Q: What is the starting design, and how does it sit on its target?

The target, the CRISPR system Cms protein Csm2 from Pseudomonadota: MNGSHSSSGGTVKSPADDIFKRIRFGEQLDPDLFDGVAKDVAKSLNNKNTNKPTQLRRFYDEICLWAEKVAVEEGRFEEYIPFIRMMNAKAAYAKGRNNLVDDGFVKLMNHCLGQVKDAKSMGRFKLFMEAVMGFYKELRPKDS

The 76-residue minibinder: SLERVVEALRELADSLKDSENEELRLMRKQIELFLSFVESFGGDATPEDRKFLMENGKELYKEYKKVRDKVIAENQ

Co-folded model of the target and the binder:
């Protein structure tokens, strides 16, 4: 074998660490947040043994629900935030139940939910996950 | 029991299917998502799972009552 780049044991950080730093829902959105960043996240979730599209869809549907509820019922965000964050527990349960989702998905949900602090950031979370799900559908078509 | 909570929520979701009120429509969606989550456990829910699901189902019913009372007050 003749690779000139053989066996370098470099200190390269995991791509997931770099990706999560780019997922920010604050006032200054990365221009690629709903495009290249979302695409990279979708690729990171593509694990043939888990994260079936139907499982991820359940979480996406709940994210959409909460984005809509906090937009419609302004002023109730603080009442809803504990239940919104309960999606972390649901992801952990799905992981513990036959690996329906993997640790990467659980960590993604933790990272994103930790940034939801008002209706605006909840809406950005929903838009981000919408983009992720769009790219994920290309990666995981119905058992093609 | 979890089964009674689930059945009560199913009946509630069915009773809301024709609602024109947006907040009640969203409550129906929330209930349906919860029921789908419960179904994902199949027959294999542990006692701890069952307690978690029951507590969530009861909180969901309390949330429905808050929304219902708000809607009733708006119609008076």
């Amino acid at each position: 074998m003749n690779g000139s780049h053989s066996s370098s044991g470099g200190t390269v950080k995991s791509p997931a660490d770099d990706i999560f730093k780019r997922i920010r829902f604050g006032e200054q959105l990365d221009p690629d947040l709903f495009d290249g960043v979302a695409k990279d996240v979708a690729k990171s979730l593509n694990n043939k043994n888990t994260n079936k599209p139907t499982q991820l869809r359940r979480f996406y549907d709940e994210i959409c629900l909460w984005a809509e509820k906090v937009a419609v019922e302004e002023g109730r965000f603080e009442e809803y935030i504990p239940f919104i964050r309960m999606m972390n527990a649901k992801a952990a349960y799905a992981k513990g139940r036959n690996n329906l989702v993997d640790d990467g998905f659980v960590k993604l949900m933790n990272h994103c939910l930790g940034q939801v602090k008002d209706a605006k950031s909840m809406g950005r979370f929903k838009l981000f996950m919408e983009a992720v799900m769009g790219f994920y559908k290309e990666l995981r078509p119905k058992d093609s | 029991s979890l089964e009674r909570v689930v059945e009560a929520l199913r009946e509630l979701a069915d009773s809301l299917k024709d609602s024109e009120n947006e907040e009640l429509r969203l409550m129906r969606k929330q209930i349906e998502l919860f029921l789908s989550f419960v179904e994902s456990f199949g027959g294999d829910a542990t006692p701890e799972d069952r307690k978690f699901l029951m507590e969530n189902g009861k909180e969901l019913y309390k949330e429905y009552k808050k929304v219902r009372d708000k809607v009733i007050a708006e119609n008076q």

A: All structures and binding changes here are computed, not measured. The binder's helix 2 lays Leu26, Gln30 and Leu33 around target Leu65, while its Ser36 hydrogen-bonds to target Arg58. Binder Phe41 and, from helix 3, Phe52 meet target Tyr93. Salt bridges join binder Arg25, Asp49 and Glu63 to target Glu68, Arg97 and Arg76, respectively.

Q: Is D44E/A45I/E63N predicted to help or hurt?

A: It hurts badly, and no reliable complex emerges. In the binder's loop, Asp44 has a backbone hydrogen bond with target Arg97, which Ala45 grazes. Neutral asparagine cannot keep Glu63's salt bridge, but any of the substitutions could be responsible.

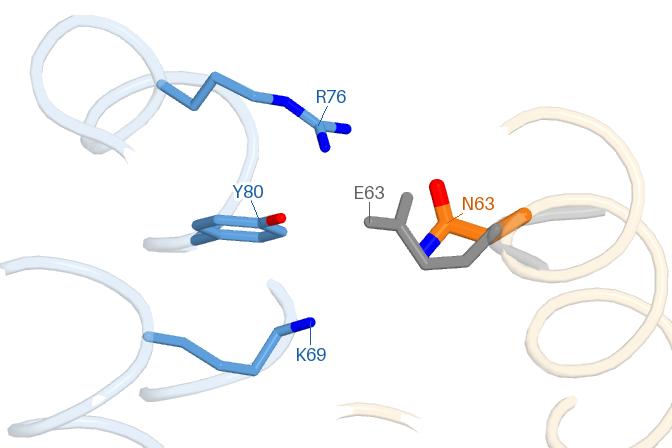
E63N laid onto the earlier pose near target Lys69, Arg76 and Tyr80, with the old side chain gray, the new orange and target residues blue. Here and below, any dashes link polar atoms that lie close in one sampled model; the text counts only contacts that most of the models share.

Q: What is the expected binding outcome of K29D/F41G/D44N?

A: Probably much weaker binding, with no dependable placement. Glycine removes the ring resting against target Tyr93 and Arg97, Asp29 brings negative charge near target Glu68, and the loop loses Asp44's charge beside Arg97. Each is a plausible cost.

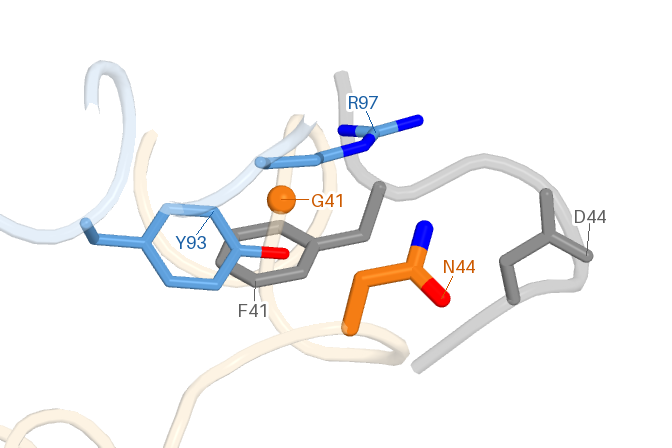
F41G and D44N with target Tyr93 and Arg97.

Q: Does K29S/E48Y/V67W make the modelled association less stable?

A: Yes, far less, and the pose is uncertain. Binder Lys29 only brushes target Leu65 and Glu68, as Glu48 does target Tyr93 and Val67 does target Arg76. Such light contacts explain little, though the larger rings may fit poorly.

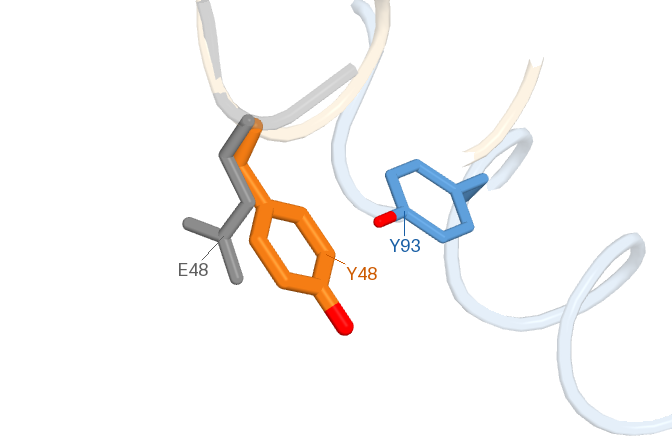
E48Y laid onto the earlier pose beside target Tyr93.

Q: Is S36D/F37Y/F41W predicted to outperform the incumbent, the best design so far?

A: No, it falls far short, without a credible pose. Aspartate replaces the serine bonded to target Arg58, and larger rings replace those against target Lys90, Tyr93 and Arg97. Crowding might outweigh any new attraction to Arg58.

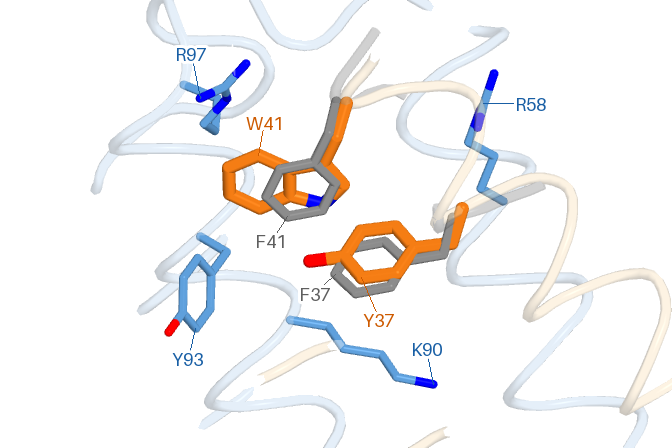
F41W and F37Y laid onto the earlier pose among target Arg58, Lys90, Tyr93 and Arg97.

Q: Should A45L help or hurt?

A: It is predicted to help, and becomes the incumbent. This loop leucine only grazes target Arg97, as alanine did. Elsewhere, binder Asn56 leaves target Met86, and binder Lys70 approaches the like-charged target Arg76. These contacts do not explain the gain.

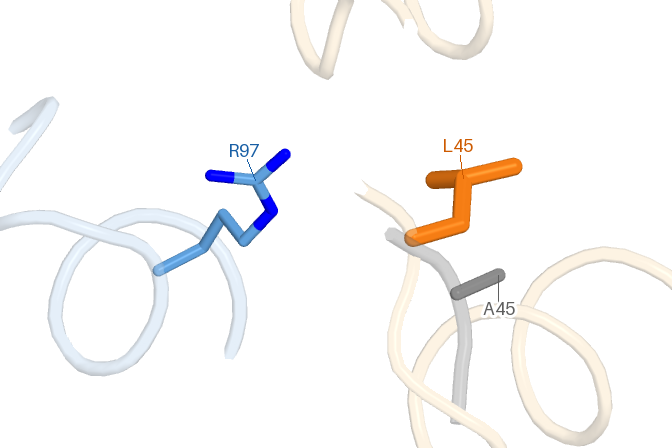
A45L beside target Arg97.

Q: What binding is expected from K29A/L45Q/F52Y?

A: Probably greatly diminished binding, with no settled pose. Alanine removes the salt bridge Lys29 now makes with target Glu68, and glutamine replaces the helpful leucine. Tyrosine adds a hydroxyl where Phe52 nestles against target Ala89, Lys90 and Tyr93. Their effects cannot be separated.

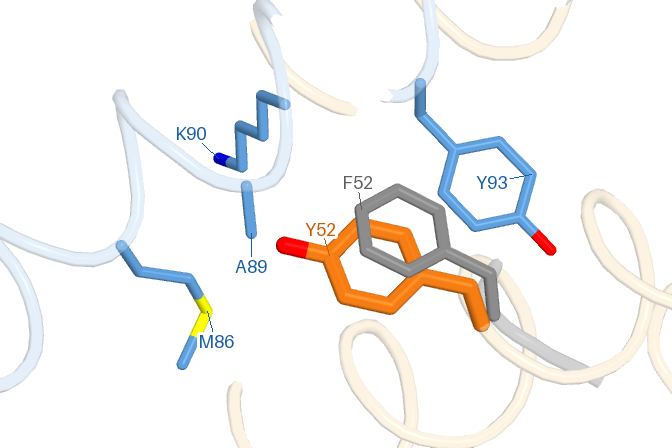
F52Y laid onto the earlier pose near target Met86, Ala89, Lys90 and Tyr93.

Q: Does R25L/L26R/M27A destabilize the predicted complex?

A: Yes, severely, leaving its geometry unresolved. Arg25's bridge to target Glu68 is forfeited, while Met27 only skims target Lys69. Leu26 sits among target Leu65, Glu68, Lys69 and Val72, where a long, charged arginine may fit badly.

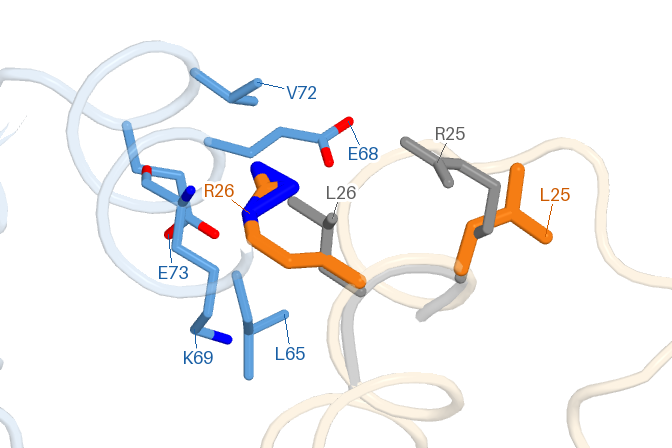
L26R and R25L laid onto the earlier pose by target Leu65, Glu68, Lys69, Val72 and Glu73.

Q: Does E23L beat the incumbent in predicted binding?

A: No, it does far worse and has no trustworthy pose. Binder Glu23, on helix 2, lies against target Glu73, so removing its charge might be expected to relieve repulsion. The contacts leave this loss unexplained.

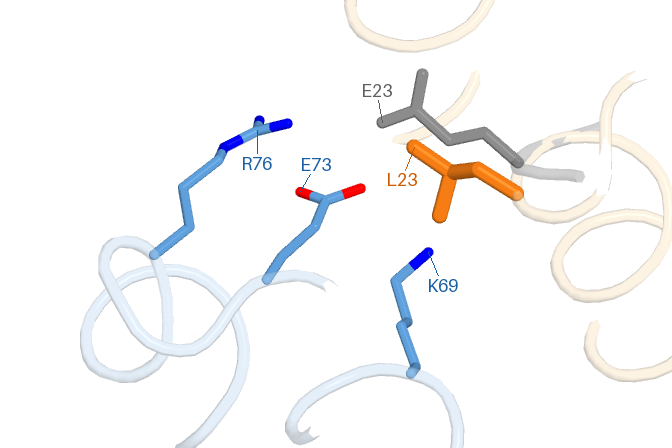
E23L near target Lys69, Glu73 and Arg76.

Q: Does L26Q/F52W/E63F help or hurt in the predictions?

A: It hurts greatly, and the binder cannot be placed reliably. Polar glutamine replaces the leucine against target Leu65 and Val72, tryptophan enlarges the ring by target Tyr93, and phenylalanine removes the bridge to target Arg76. Any could be costly.

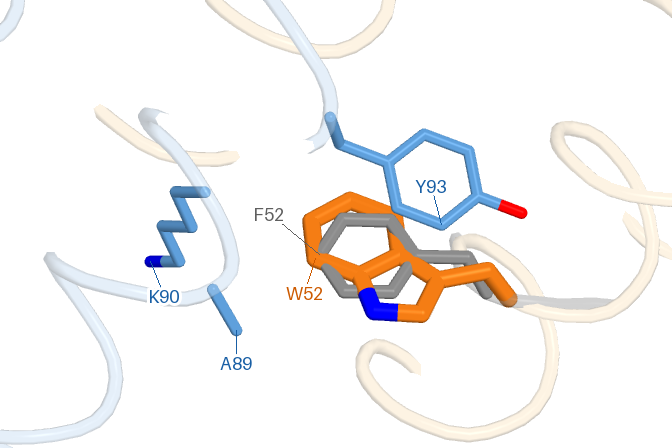
F52W laid onto the earlier pose by target Ala89, Lys90 and Tyr93.

Q: What is the binding forecast for F37E/E59L/K66R?

A: Probably much improved binding, so all three carry forward. On helix 3, Glu59 merely brushed target Phe83, whereas Leu59 rests on target Met86, plausibly a better match for this nonpolar patch. Arg66 keeps lysine's bridge to target Glu79 and its proximity to target Arg76.

Binder Glu37 only skims target Arg58 and Lys90, giving up phenylalanine's packing, though its charge may suit them. Binder Leu26 loses target Leu65, and Asp44 loses its bond to target Arg97. No single substitution can take the credit.

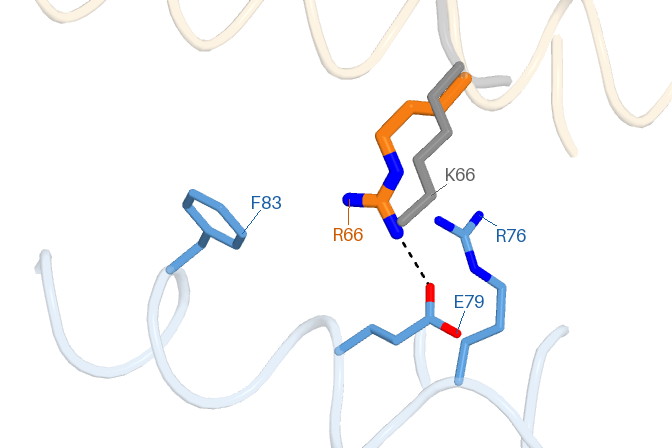
K66R with target Arg76, Glu79 and Phe83.

Q: Is the modelled association less stable with S40G/D44E/L59F?

A: Yes, much less. Gly40 gives up serine's contact with target Arg58, Glu44 makes no lasting contact, and Phe59 trades target Met86 for Trp66, Tyr80 and Phe83. Despite gains such as a bridge from binder Glu63 to target Lys69, helix 2 loses its Leu26–Val72, Lys29–Glu68 and Gln30–Lys69 links to the target. The larger ring may shift the binder, or glycine may loosen the helix.

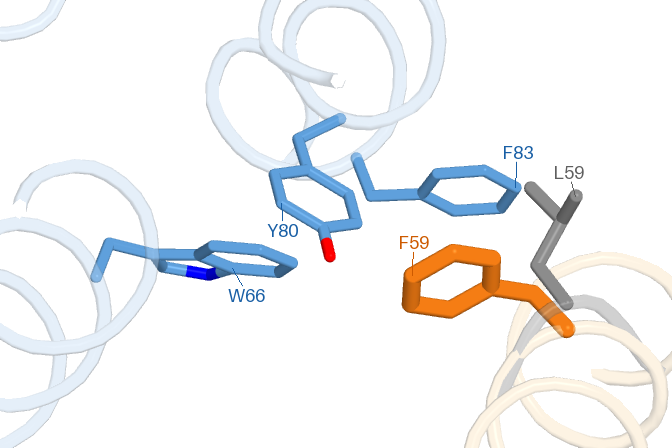
L59F among target Trp66, Tyr80 and Phe83, with the old binder laid onto the new pose.

Q: Would E22L/F52V/L59N be expected to outperform the incumbent?

A: No, it trails far behind, with no convincing pose. Leu22 removes a negative charge near target Glu68, but valine shrinks the side chain against target Lys90 and Tyr93, and asparagine puts a polar group by target Met86. Lost nonpolar contact may dominate.

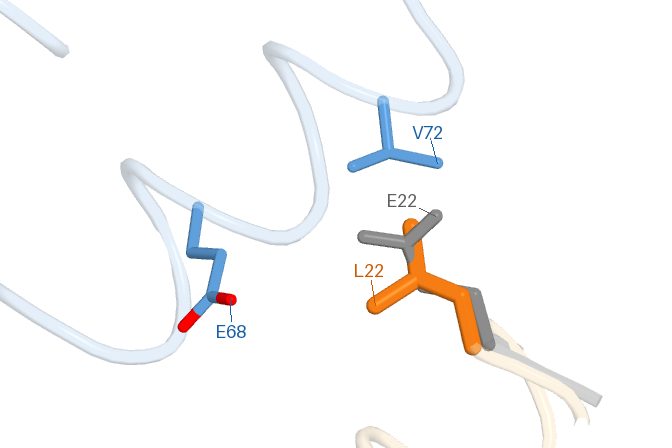
E22L near target Glu68 and Val72.

Q: Is S40D/L59F/R66E likely to help or hurt?

A: It is predicted to hurt greatly, despite new salt bridges from Asp40 to target Arg58 and Glu66 to target Arg76. The bridge to target Glu79 goes, Phe59 exchanges target Met86 for Phe83, and binder Gln30 loses its bond to target Lys69. Both L59F variants lose that bond, hinting that the ring disturbs the fit.

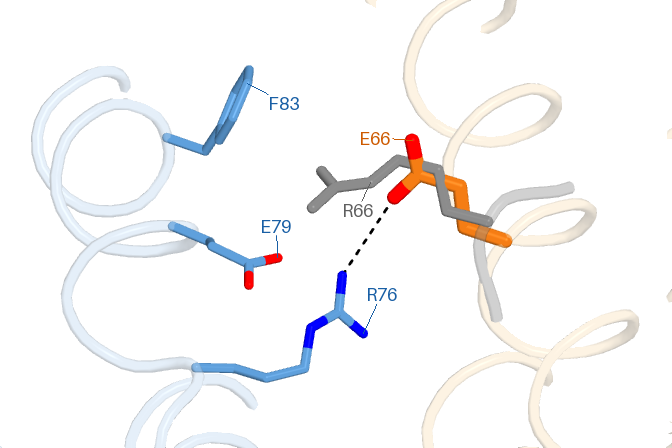
R66E with target Arg76, Glu79 and Phe83.

Q: What outcome is expected for L26V/Q30W/F52I?

A: Probably far weaker binding, in an undetermined pose. Tryptophan replaces the glutamine bonded to target Lys69. Valine and isoleucine, both less comfortable in helices, may also reach target Val72 and Tyr93 less well.

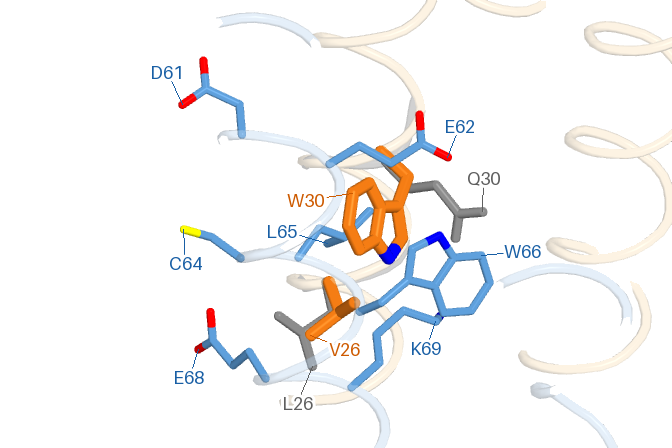
Q30W and L26V laid onto the earlier pose near target Glu62, Leu65, Trp66, Glu68 and Lys69.

Q: Does E22K/L60V/K62A make the predicted association less stable?

A: No, it becomes more stable, and this is the new incumbent. Lys22 keeps the contact with target Val72 without glutamate's like charge beside target Glu68, a plausible benefit. Binder positions 60 and 62 stay clear of the target but could act indirectly. Binder Leu59 adds target Phe83, and Glu63 pairs with target Lys69, although Arg66 also nears that lysine and Arg25 loses its bridge.

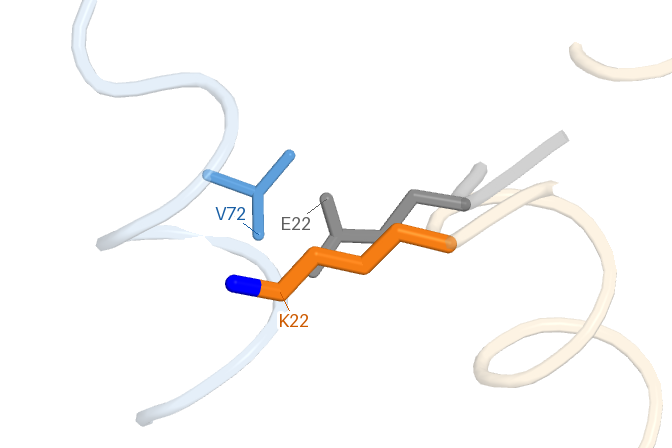
E22K beside target Val72.

Q: Is L12I/E23L/M27A modelled to outperform the incumbent?

A: Yes, and it is kept. Leu23 lies against target Val72 and Glu73 without glutamate's repulsion. Binder positions 12, in helix 1, and 27 have no steady target contact before or after. Binder Glu63 settles against target Lys69 but nears target Glu73. Since E23L alone did far worse earlier, its value apparently depends on the surrounding sequence.

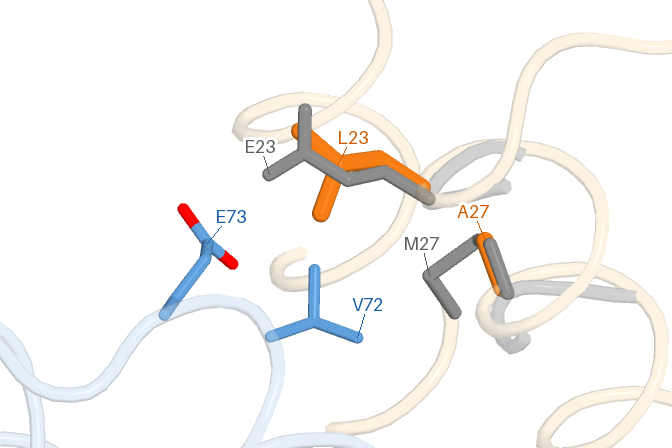
E23L and M27A near target Val72 and Glu73.

Q: Which design is best overall?

A: That one, with a confidently modelled interface and predicted binding far better than the start. It carries L12I/E22K/E23L/M27A/F37E/A45L/E59L/L60V/K62A/K66R.

Its sequence: SLERVVEALREIADSLKDSENKLLRLARKQIELFLSEVESFGGDLTPEDRKFLMENGKLVYAEYKRVRDKVIAENQ

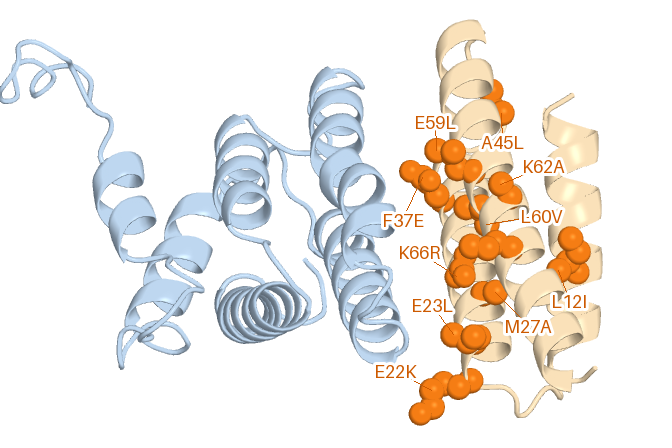
The final complex, target pale blue and binder pale orange, with side chains that differ from the start as orange spheres.

Q: What does this target want from a binder?

A: The predictions favor leucines at binder positions 26 and 33 along the target helix bearing Leu65 and Val72, Phe41 and Phe52 against target Tyr93, and Leu59 on target Phe83 and Met86. Leu45 helps in the loop, for unclear reasons.

Around these, the best design uses polar partners: Lys29 for target Glu68, Gln30 and Glu63 for target Lys69, Ser36 for target Arg58, Asp49 for target Arg97, and Arg66 and Lys70 for target Glu73.

The predictions lean against acids at binder positions 22 and 23, near target Glu68 and Glu73, though removing them does not always help. They also discourage replacing Leu26, Lys29, Phe41 or Phe52, enlarging Leu59, or accepting new salt bridges at the expense of existing contacts. Most of this evidence comes from combined substitutions, so each single preference remains an inference.